# Minibinder variants against a phage protein

Target, a phage protein: MDVLQQTEHFFMNVLPVATPIVVAWLGYKMPKKTKEETDKIVSELTDVKKQIEDVQTTAKDSNSKIDEVQEKLKVHDEAHLNTMKLRLDRDMRRAIRRGFTSKDEFSLVESLHKSYKALGGNGYIDRLFNDFGKLEIKEDILVDD

Starting binder: SEFFDRLIKEIKDKVKSEKDPKDRAADIALLNYIKSLKDILDAKSSKAVQSAAVAADRNAQNLISALNS

Modelled complex:
């Protein structure tokens, strides 16, 4: 059982059962006191149950928001990866067909390829980049589509 | 809170004065459970709440086991 499941188990299954047991045990084991003092102790222990339920609600809400953000980030990462792949493929194939590249083009492609790898990009683009990296660099030549 | 600190001190004192080994084990298990409840309430992050709740789950089971022995 993972940490999130164990946390839910405690709040949903264990806490409701353990709270009355703790209250009863404390009433049995505590030194005898005035009724007012004993009622105060019992009342404060009952308030702990409410406080823990409030903490549980906050934790569940926070976890739901984190899951939502993580899903959105995954979609954004996939979109960026696909966009990088399309641009890298086009730019590198164009340079390979041309037979050379420029310093500026090489720098931009290299930078974008590094970002692509950092996001988990793989094999095909790497092989194309190896071919692109073999091209002669001709300075002072501007290249277009 | 002040309430939990006071309660923890009272249970510690009870553990020290308890001569029956089964009752002392139950008092120790209660002490551990109350400490884990305080940790939940004092937690400042979702991860700290989760860690404290896992401990509280285990400590509650230990308490129930000690009471059944």
């Amino acid at each position: 059982m993972d940490v999130l499941q164990q946390t839910e188990h405690f709040f949903m299954n264990v806490l409701p059962v353990a709270t009355p047991i703790v209250v009863a045990w404390l009433g049995y084991k505590m030194p005898k006191k005035t009724k007012e003092e004993t009622d105060k102790i019992v009342s404060e222990l009952t308030d702990v149950k409410k406080q823990i339920e409030d903490v549980q609600t906050t934790a569940k809400d926070s976890n739901s928001k984190i899951d939502e953000v993580q899903e959105k980030l995954k979609v954004h990462d996939e979109a960026h990866l696909n966009t990088m792949k399309l641009r890298l493929d086009r730019d590198m194939r164009r340079a390979i067909r041309r037979g050379f590249t420029s310093k500026d083009e090489f720098s931009l492609v290299e930078s974008l390829h590094k970002s692509y790898k950092a996001l988990g990009g793989n094999g095909y683009i790497d092989r194309l980049f190896n071919d692109f990296g073999k091209l002669e660099i001709k300075e002072d030549i501007l290249v277009d589509d | 809170s002040e309430f939990f600190d006071r309660l923890i001190k009272e249970i510690k004192d009870k553990v020290k004065s308890e001569k029956d080994p089964k009752d002392r084990a139950a008092d120790i298990a209660l002490l551990n459970y109350i400490k884990s409840l305080k940790d939940i309430l004092d937690a400042k992050s979702s991860k700290a709440v989760q860690s404290a709740a896992v401990a509280a789950d285990r400590n509650a089971q230990n308490l129930i086991s000690a009471l059944n022995s």

Every verdict on binding comes from a modelled interface, so structures and outcomes alike are computed, not measured.

## Helix 2 and its flanking helices

The starting binder is the first parent sequence, and its Ile40 rests against target Phe10 and Val55. What does Ile40→Trp do?

Prediction: The design is far less likely to bind, by the model, and is set aside. No reliable bound structure emerges, probably because the large indole ring does not fit the space isoleucine occupies.

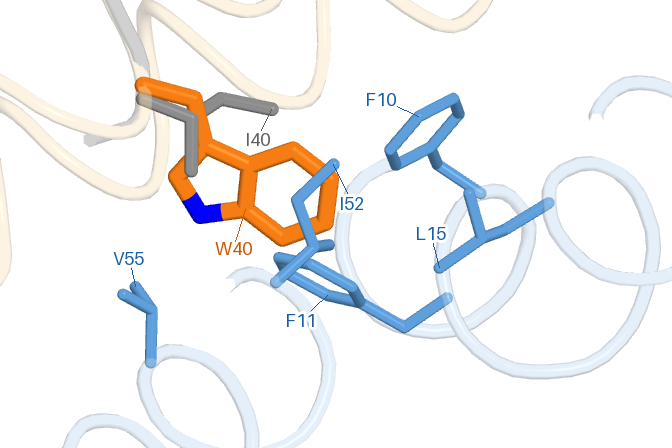
Ile40→Trp overlaid on the parent structure near target Phe10, Ile52 and Val55, with the old side chain gray, the new one orange and target residues blue. In every panel, a dashed line is a polar contact in that particular model; a bond that most other predictions lack is treated as absent in the text.

Binder Tyr33 touches target Phe10 and Val22, Ile40 meets Phe10 and Val55, and Leu63 only grazes Val22. How does Tyr33→Phe + Ile40→Val + Leu63→Phe fare?

Prediction: Predicted affinity is about the same, and the parent sequence stays. Phe33 keeps tyrosine's partners, Val40 shifts to target Ile52, and Phe63 lies against target Ile21, Val22 and Trp25. Binder Asp23 loses its salt bridge to target Lys29, so gains and losses may cancel.

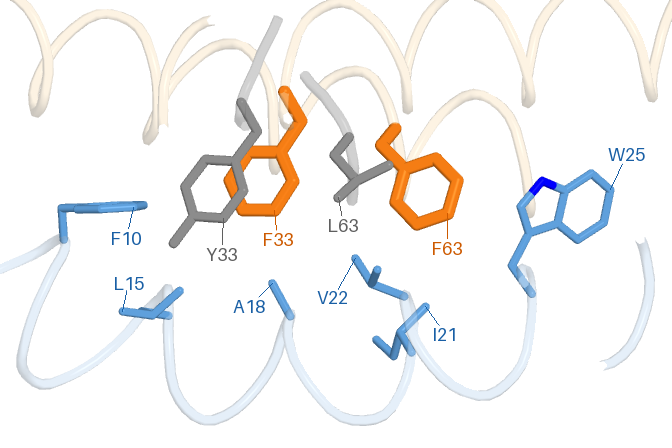
Tyr33→Phe and Leu63→Phe with target Phe10, Ile21, Val22 and Trp25.

Binder Phe3 covers target Glu44, Leu45 and Val48, Phe4 touches Val48, and Tyr33 contacts Phe10 and Val22. What follows from Phe3→Asn + Phe4→Ile + Tyr33→Asn?

Prediction: The combination is predicted to impair binding and is dropped. Ile4 still reaches target Val48, but Asn3 retains only Glu44 and Asn33 has no stable partner. Trading aromatic rings for small amides plausibly costs hydrophobic contact, though no single mutation can be blamed.

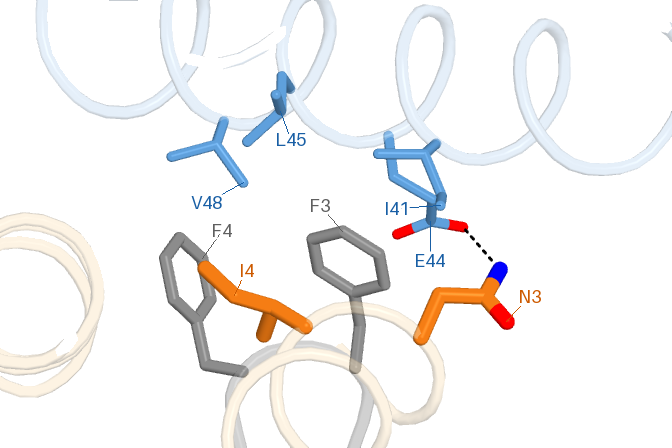
Phe3→Asn and Phe4→Ile beside target Glu44, Leu45 and Val48.

## Along helix 3

Binder Ala53 sits against target Thr7 and Phe11. What is the effect of Ala53→Ile?

Prediction: Predicted affinity decreases, so alanine stays. Ile53 touches target Thr7 and Phe10, while nearby binder residues Val49, Val54 and Asp57 all lose interactions. The branched side chain may wedge the helices apart.

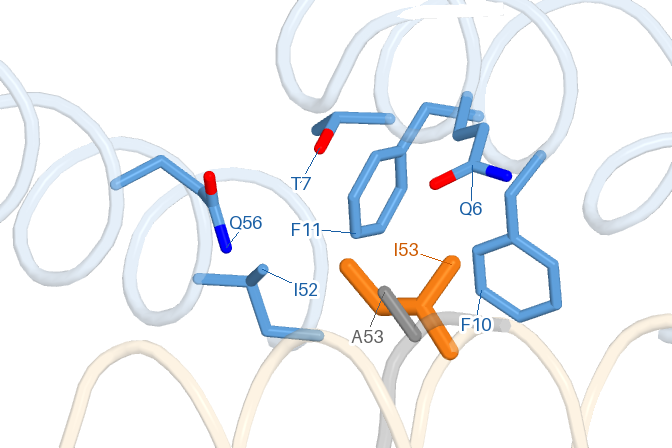
Ala53→Ile among target Thr7, Phe10 and Phe11.

Binder Gln50 leans on target Val3. Does Gln50→Thr change anything?

Prediction: The mutation is predicted to be harmless but is not adopted. The shorter threonine only brushes target Val3 and Thr7, which suggests that glutamine's contact contributes little.

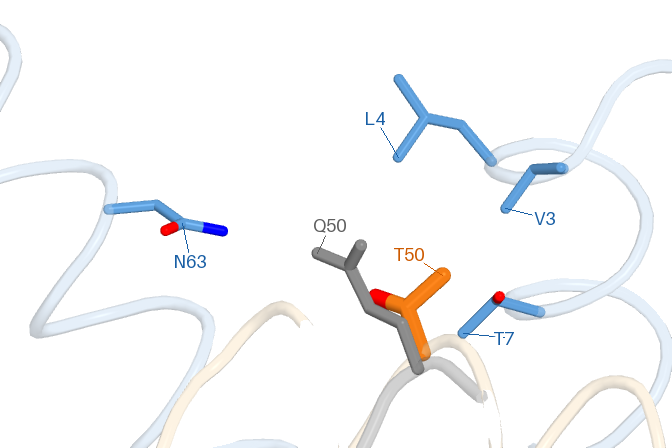
Gln50→Thr near target Val3, Leu4 and Thr7.

Near the binder's C-terminus, Leu67 contacts target Trp25. How does Leu67→Phe compare?

Prediction: The design comes out level in the prediction, and leucine remains. The ring settles against target Ile21 instead, apparently exchanging one hydrophobic contact for another of similar worth.

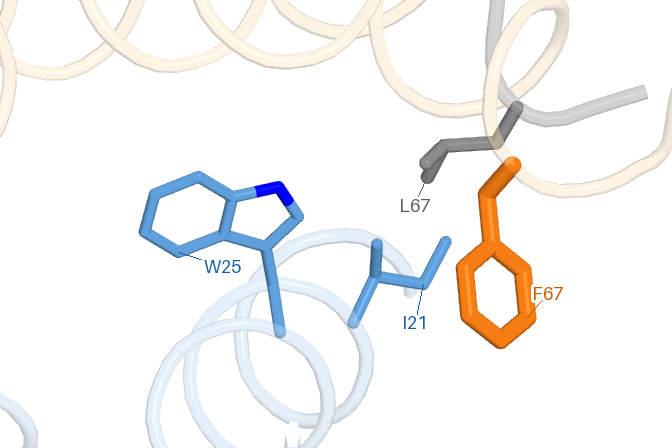
Leu67→Phe with target Ile21 and Trp25.

Binder Asp57 hydrogen-bonds to target His9 and to the backbone of Phe10, a residue it also lies against. What happens with Asp57→Pro?

Prediction: Predicted affinity decreases sharply, and the design is rejected. The model finds no convincing complex. Proline cannot reproduce those hydrogen bonds and tends to disrupt helices, so either effect could be responsible.

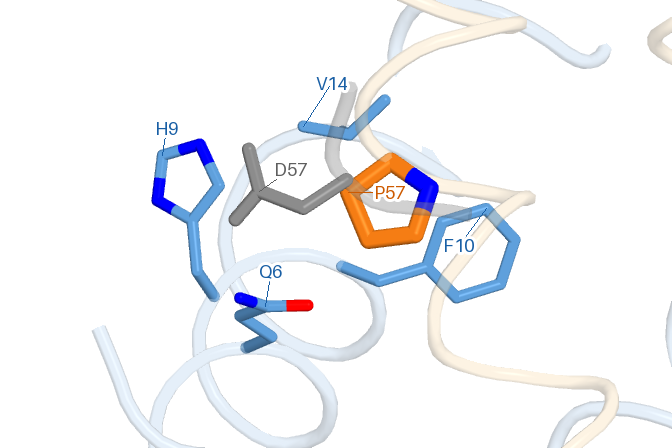
Asp57→Pro beside target Gln6, His9 and Phe10.

## The core and its margins

Binder Ile40 contacts target Phe10 and Val55. What does Ile40→Val do on its own?

Prediction: By the model, binding is about as likely as before, and the parent sequence is retained. Val40 moves onto target Ile52, and binder Ser46 gains a hydrogen bond to the backbone of target Ala59. A slightly smaller aliphatic group seems to fit where tryptophan does not.

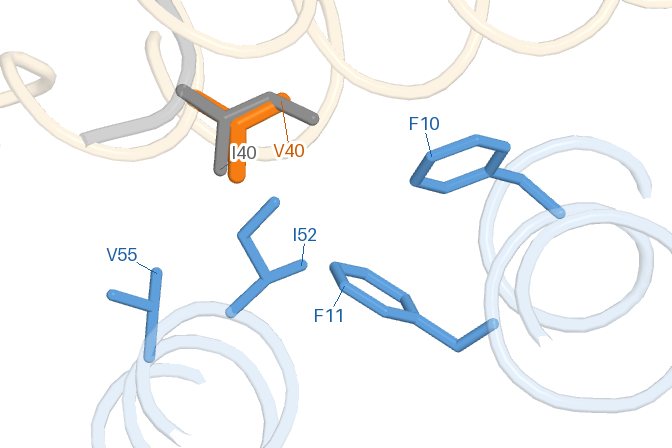
Ile40→Val among target Phe10, Phe11, Ile52 and Val55.

In helix 1, binder Ile11 makes only glancing contact with target Leu26. What comes of Ile11→Val?

Prediction: This mutation is predicted to be harmless, with no gain to carry forward. Val11 just reaches target Met30, so the position appears marginal with either side chain.

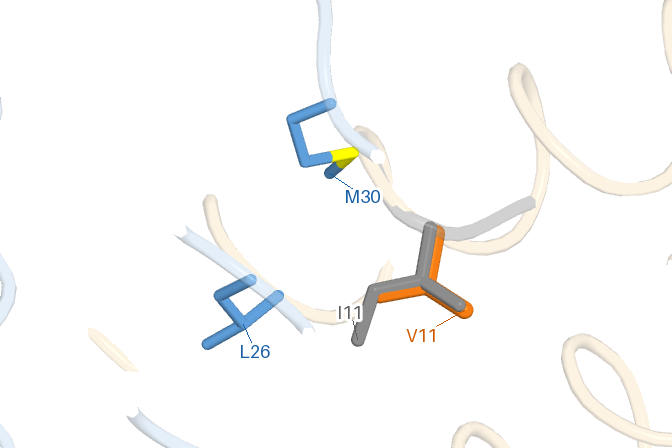
Ile11→Val near target Leu26 and Met30.

Binder Ser46 forms a hydrogen bond with target Asn63. How does Ser46→Asn affect the design?

Prediction: Predicted affinity hardly moves, and serine stays. Asn46 gives up the bond and rests on target Ala59, while binder Asp27 gains a salt bridge to target Lys29. The original bond may be dispensable, or other shifts may compensate.

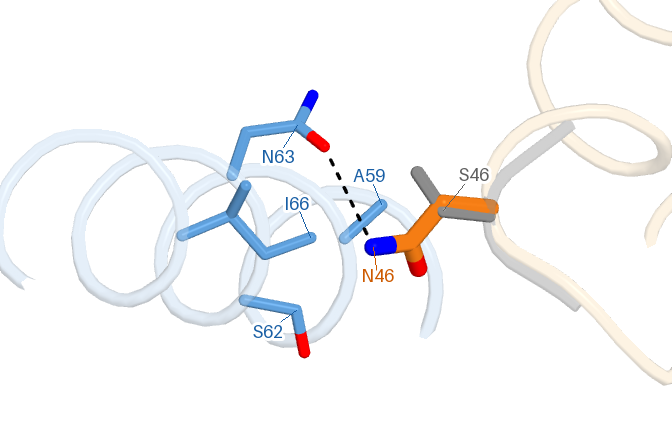
Ser46→Asn beside target Ala59, Ser62 and Asn63.

## Around target Phe10 and Trp25

The methyl group of binder Ala56 meets target Phe10. What results from Ala56→Phe?

Prediction: The mutation is predicted to be very harmful and is discarded. The binder can no longer be placed with confidence. Alanine probably allows a close approach to target Phe10 that a second ring obstructs.

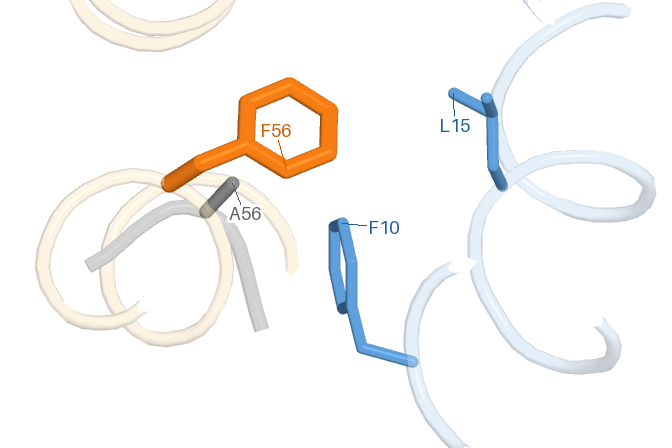
Ala56→Phe with target Phe10 and Leu15.

Binder Leu30 nestles among target Val22, Trp25 and Leu26. Where does Leu30→Trp leave the design?

Prediction: It comes out behind in the prediction, so leucine is kept. Trp30 touches target Trp25, Leu26 and Met30 but leaves Val22. Binder Leu7 loses target Leu26, and binder Asp23 loses its salt bridge to Lys29, suggesting that the larger ring unsettles its surroundings.

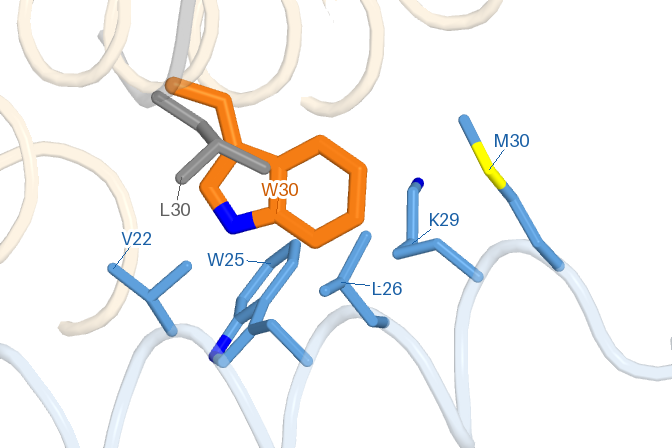
Leu30→Trp among target Val22, Trp25, Leu26 and Met30.

Binder Leu63 scarcely reaches target Val22. What does Leu63→Phe do alone?

Prediction: It is predicted to improve binding, and this design becomes the parent sequence. Phe63 spreads across target Ile21, Val22 and Trp25, probably covering a hydrophobic patch that leucine leaves open. The same contacts bring no net gain alongside Tyr33→Phe + Ile40→Val, so those mutations may offset the benefit.

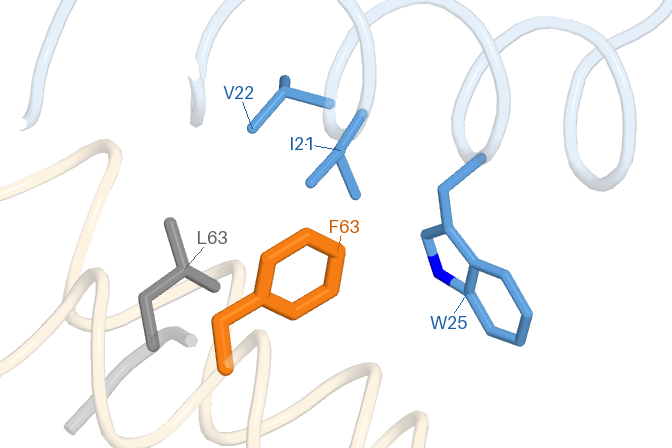
Leu63→Phe with target Ile21, Val22 and Trp25.

## Facing target Val48 and Lys29

In the new parent sequence, binder Leu41 lies against target Val48. How does Leu41→Ser fare?

Prediction: Predicted affinity increases, and Ser41 joins Phe63 in the parent sequence. Serine only skims target Gln51, so its own contacts do not explain the gain. A small repositioning might: the backbone of binder Ile40 now hydrogen-bonds to target Gln51, and binder Ile11 and Asp27 close onto target Leu26 and Lys29, respectively.

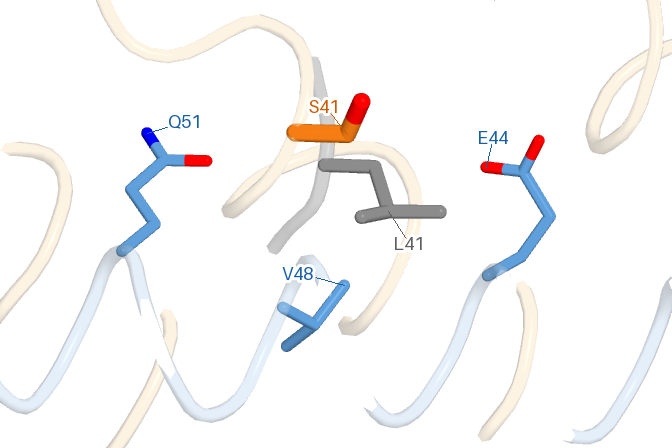
Leu41→Ser near target Glu44, Val48 and Gln51.

Binder Glu10 touches target Met30 and forms a salt bridge with target Lys33. Binder Tyr33 contacts target Phe10 and Val22, while Ile40 meets target Val48 and Ile52 and bonds through its backbone to Gln51. What does Glu10→Trp + Tyr33→Met + Ile40→Tyr do?

Prediction: The design falls far behind in the prediction and is dropped, with no dependable structure to inspect. Crowding at position 40 would agree with the tryptophan result, but removing glutamate's charge or the ring of Tyr33 could also matter.

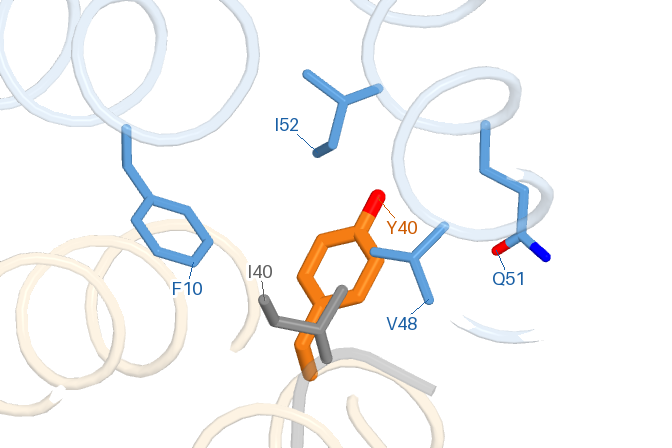
Ile40→Tyr among target Phe10, Val48, Gln51 and Ile52.

Binder Lys14 lies along target Lys29 and Met30 and hydrogen-bonds to the Lys29 backbone. Binder Ser41 skims target Gln51, and Leu67 touches Trp25. What is the net effect of Lys14→Met + Ser41→Leu + Leu67→Ala?

Prediction: Together the mutations are predicted to be harmless, and the parent sequence stands. Met14 keeps lysine's partners without the hydrogen bond, Leu41 returns to target Val48, and Ala67 still reaches Trp25. Since serine is favored at 41 in the single comparison, opposing effects may be hidden here.

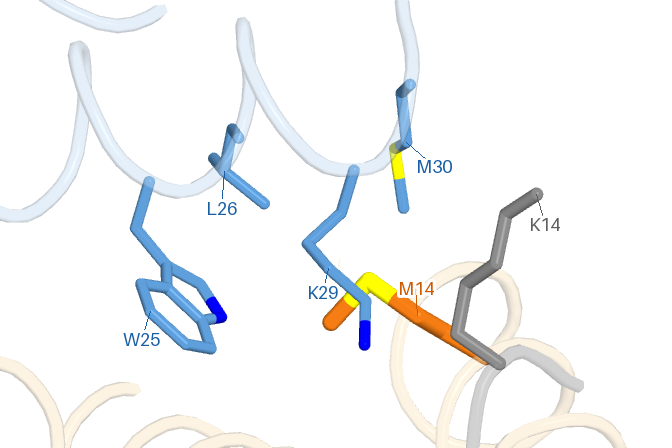
Lys14→Met beside target Leu26, Lys29 and Met30.

Binder Asp27 hydrogen-bonds to target Trp25 and sits against Lys29, forming a salt bridge with it. What follows from Asp27→Gln?

Prediction: The design is less likely to bind, by the model, so aspartate stays. Neutral Gln27 rests on target Trp25 but makes neither polar interaction, the likely cause of the decline. Binder Asp23 takes up a salt bridge to target Lys29, apparently without making up the difference, and helix 1 also loses contacts.

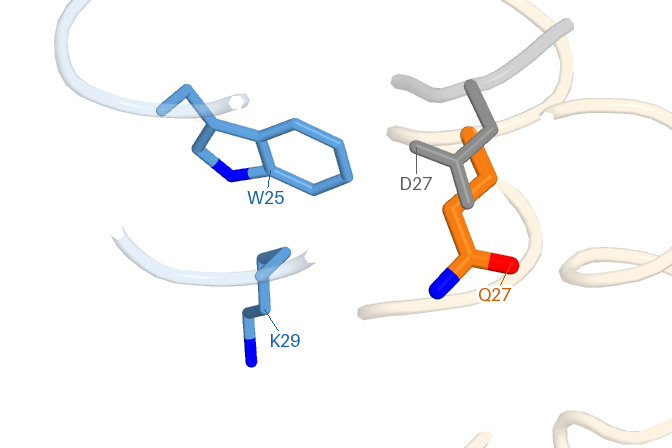
Asp27→Gln with target Trp25 and Lys29.

## Across the binder's helices

Binder Ser46 now lightly touches target Val55, Ala53 meets Thr7, and Ala56 meets Phe10. How does Ser46→Leu + Ala53→Asn + Ala56→Phe compare with the parent sequence?

Prediction: It is predicted to impair binding severely and is not kept. No trustworthy complex is obtained. Ala56→Phe has a similar effect alone in an earlier parent sequence and may be enough here, although enlarging Ala53 could add to the crowding.

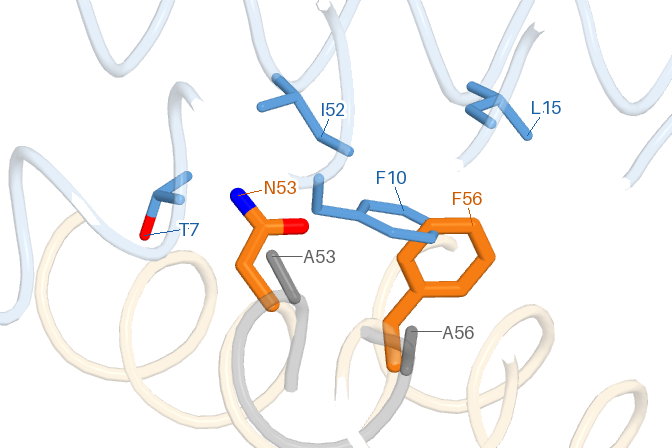
Ala53→Asn and Ala56→Phe overlaid on the parent structure near target Thr7, Phe10 and Leu15.

Binder Phe4 touches target Val48, Lys14 contacts Lys29 and Met30 and bonds to the Lys29 backbone, and Ser41 grazes Gln51. What happens with Phe4→Leu + Lys14→Met + Ser41→Leu?

Prediction: The set is predicted to be helpful, and all of it enters the parent sequence. Leu4 keeps target Val48, Met14 meets Leu26 and Lys29, and Leu41 meets Gln51 and Ile52. Binder Phe3 gains target Leu45 and Val48, and binder Arg6 forms a salt bridge with target Glu44. A smaller residue at 4 may let helix 1 seat more closely, but no design isolates it: the earlier one with Met14 and Leu41 also carries Leu67→Ala.

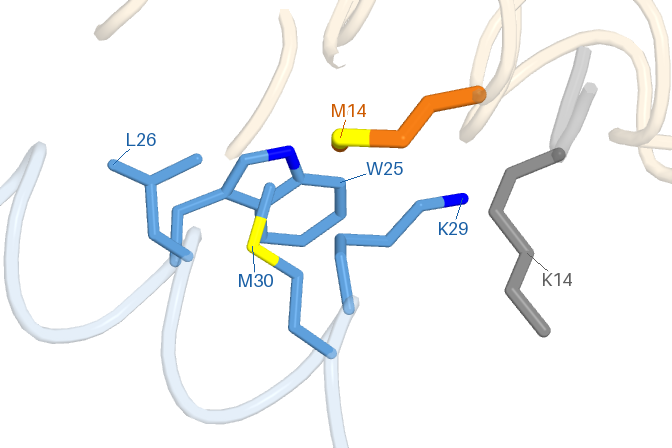
Lys14→Met near target Trp25, Leu26, Lys29 and Met30.

## The whole interface

That design is the best overall and comes out far ahead of the start in the prediction. It differs from the start by Phe4→Leu + Lys14→Met + Leu63→Phe, since position 41 is back to leucine.

Final binder: SEFLDRLIKEIKDMVKSEKDPKDRAADIALLNYIKSLKDILDAKSSKAVQSAAVAADRNAQNFISALNS

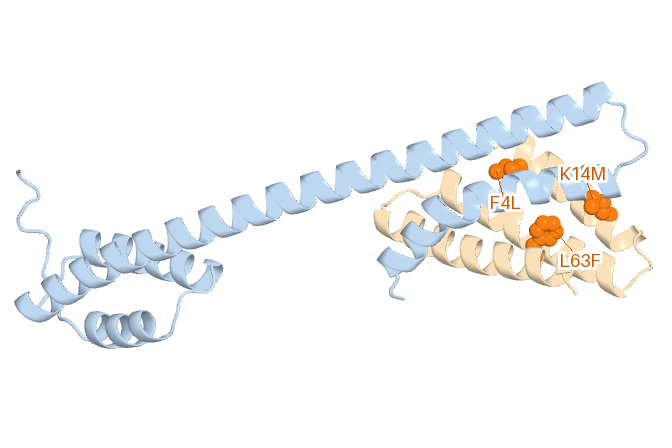
The final complex, with the target pale blue, the binder pale orange and side chains that differ from the start as orange spheres.

The predictions favor a broad hydrophobic face with carefully sized side chains. Binder Phe63, Tyr33 and Leu30 cover the target helix around Val22, with a ring preferred to leucine at 63 and leucine preferred to tryptophan at 30. Binder Phe3 and Leu4 meet target Val48, and Leu37 and Ile40 meet target Ile52. Position 40 suits isoleucine or valine, while 53 and 56, close to target Phe10, do best as alanine.

Among polar residues, the model favors aspartate at binder 27, for target Trp25 and Lys29, and at 57, for target His9 and the Phe10 backbone, although proline is the only alternative tried there. Binder positions 11, 46, 50 and 67 tolerate modest changes, and both serine and leucine at 41 appear in favored designs. The predictions argue against large rings at 40 or 56, added bulk at 53, proline at 57 and loss of the charge at 27, and less certainly against small polar replacements for Phe3 and Tyr33.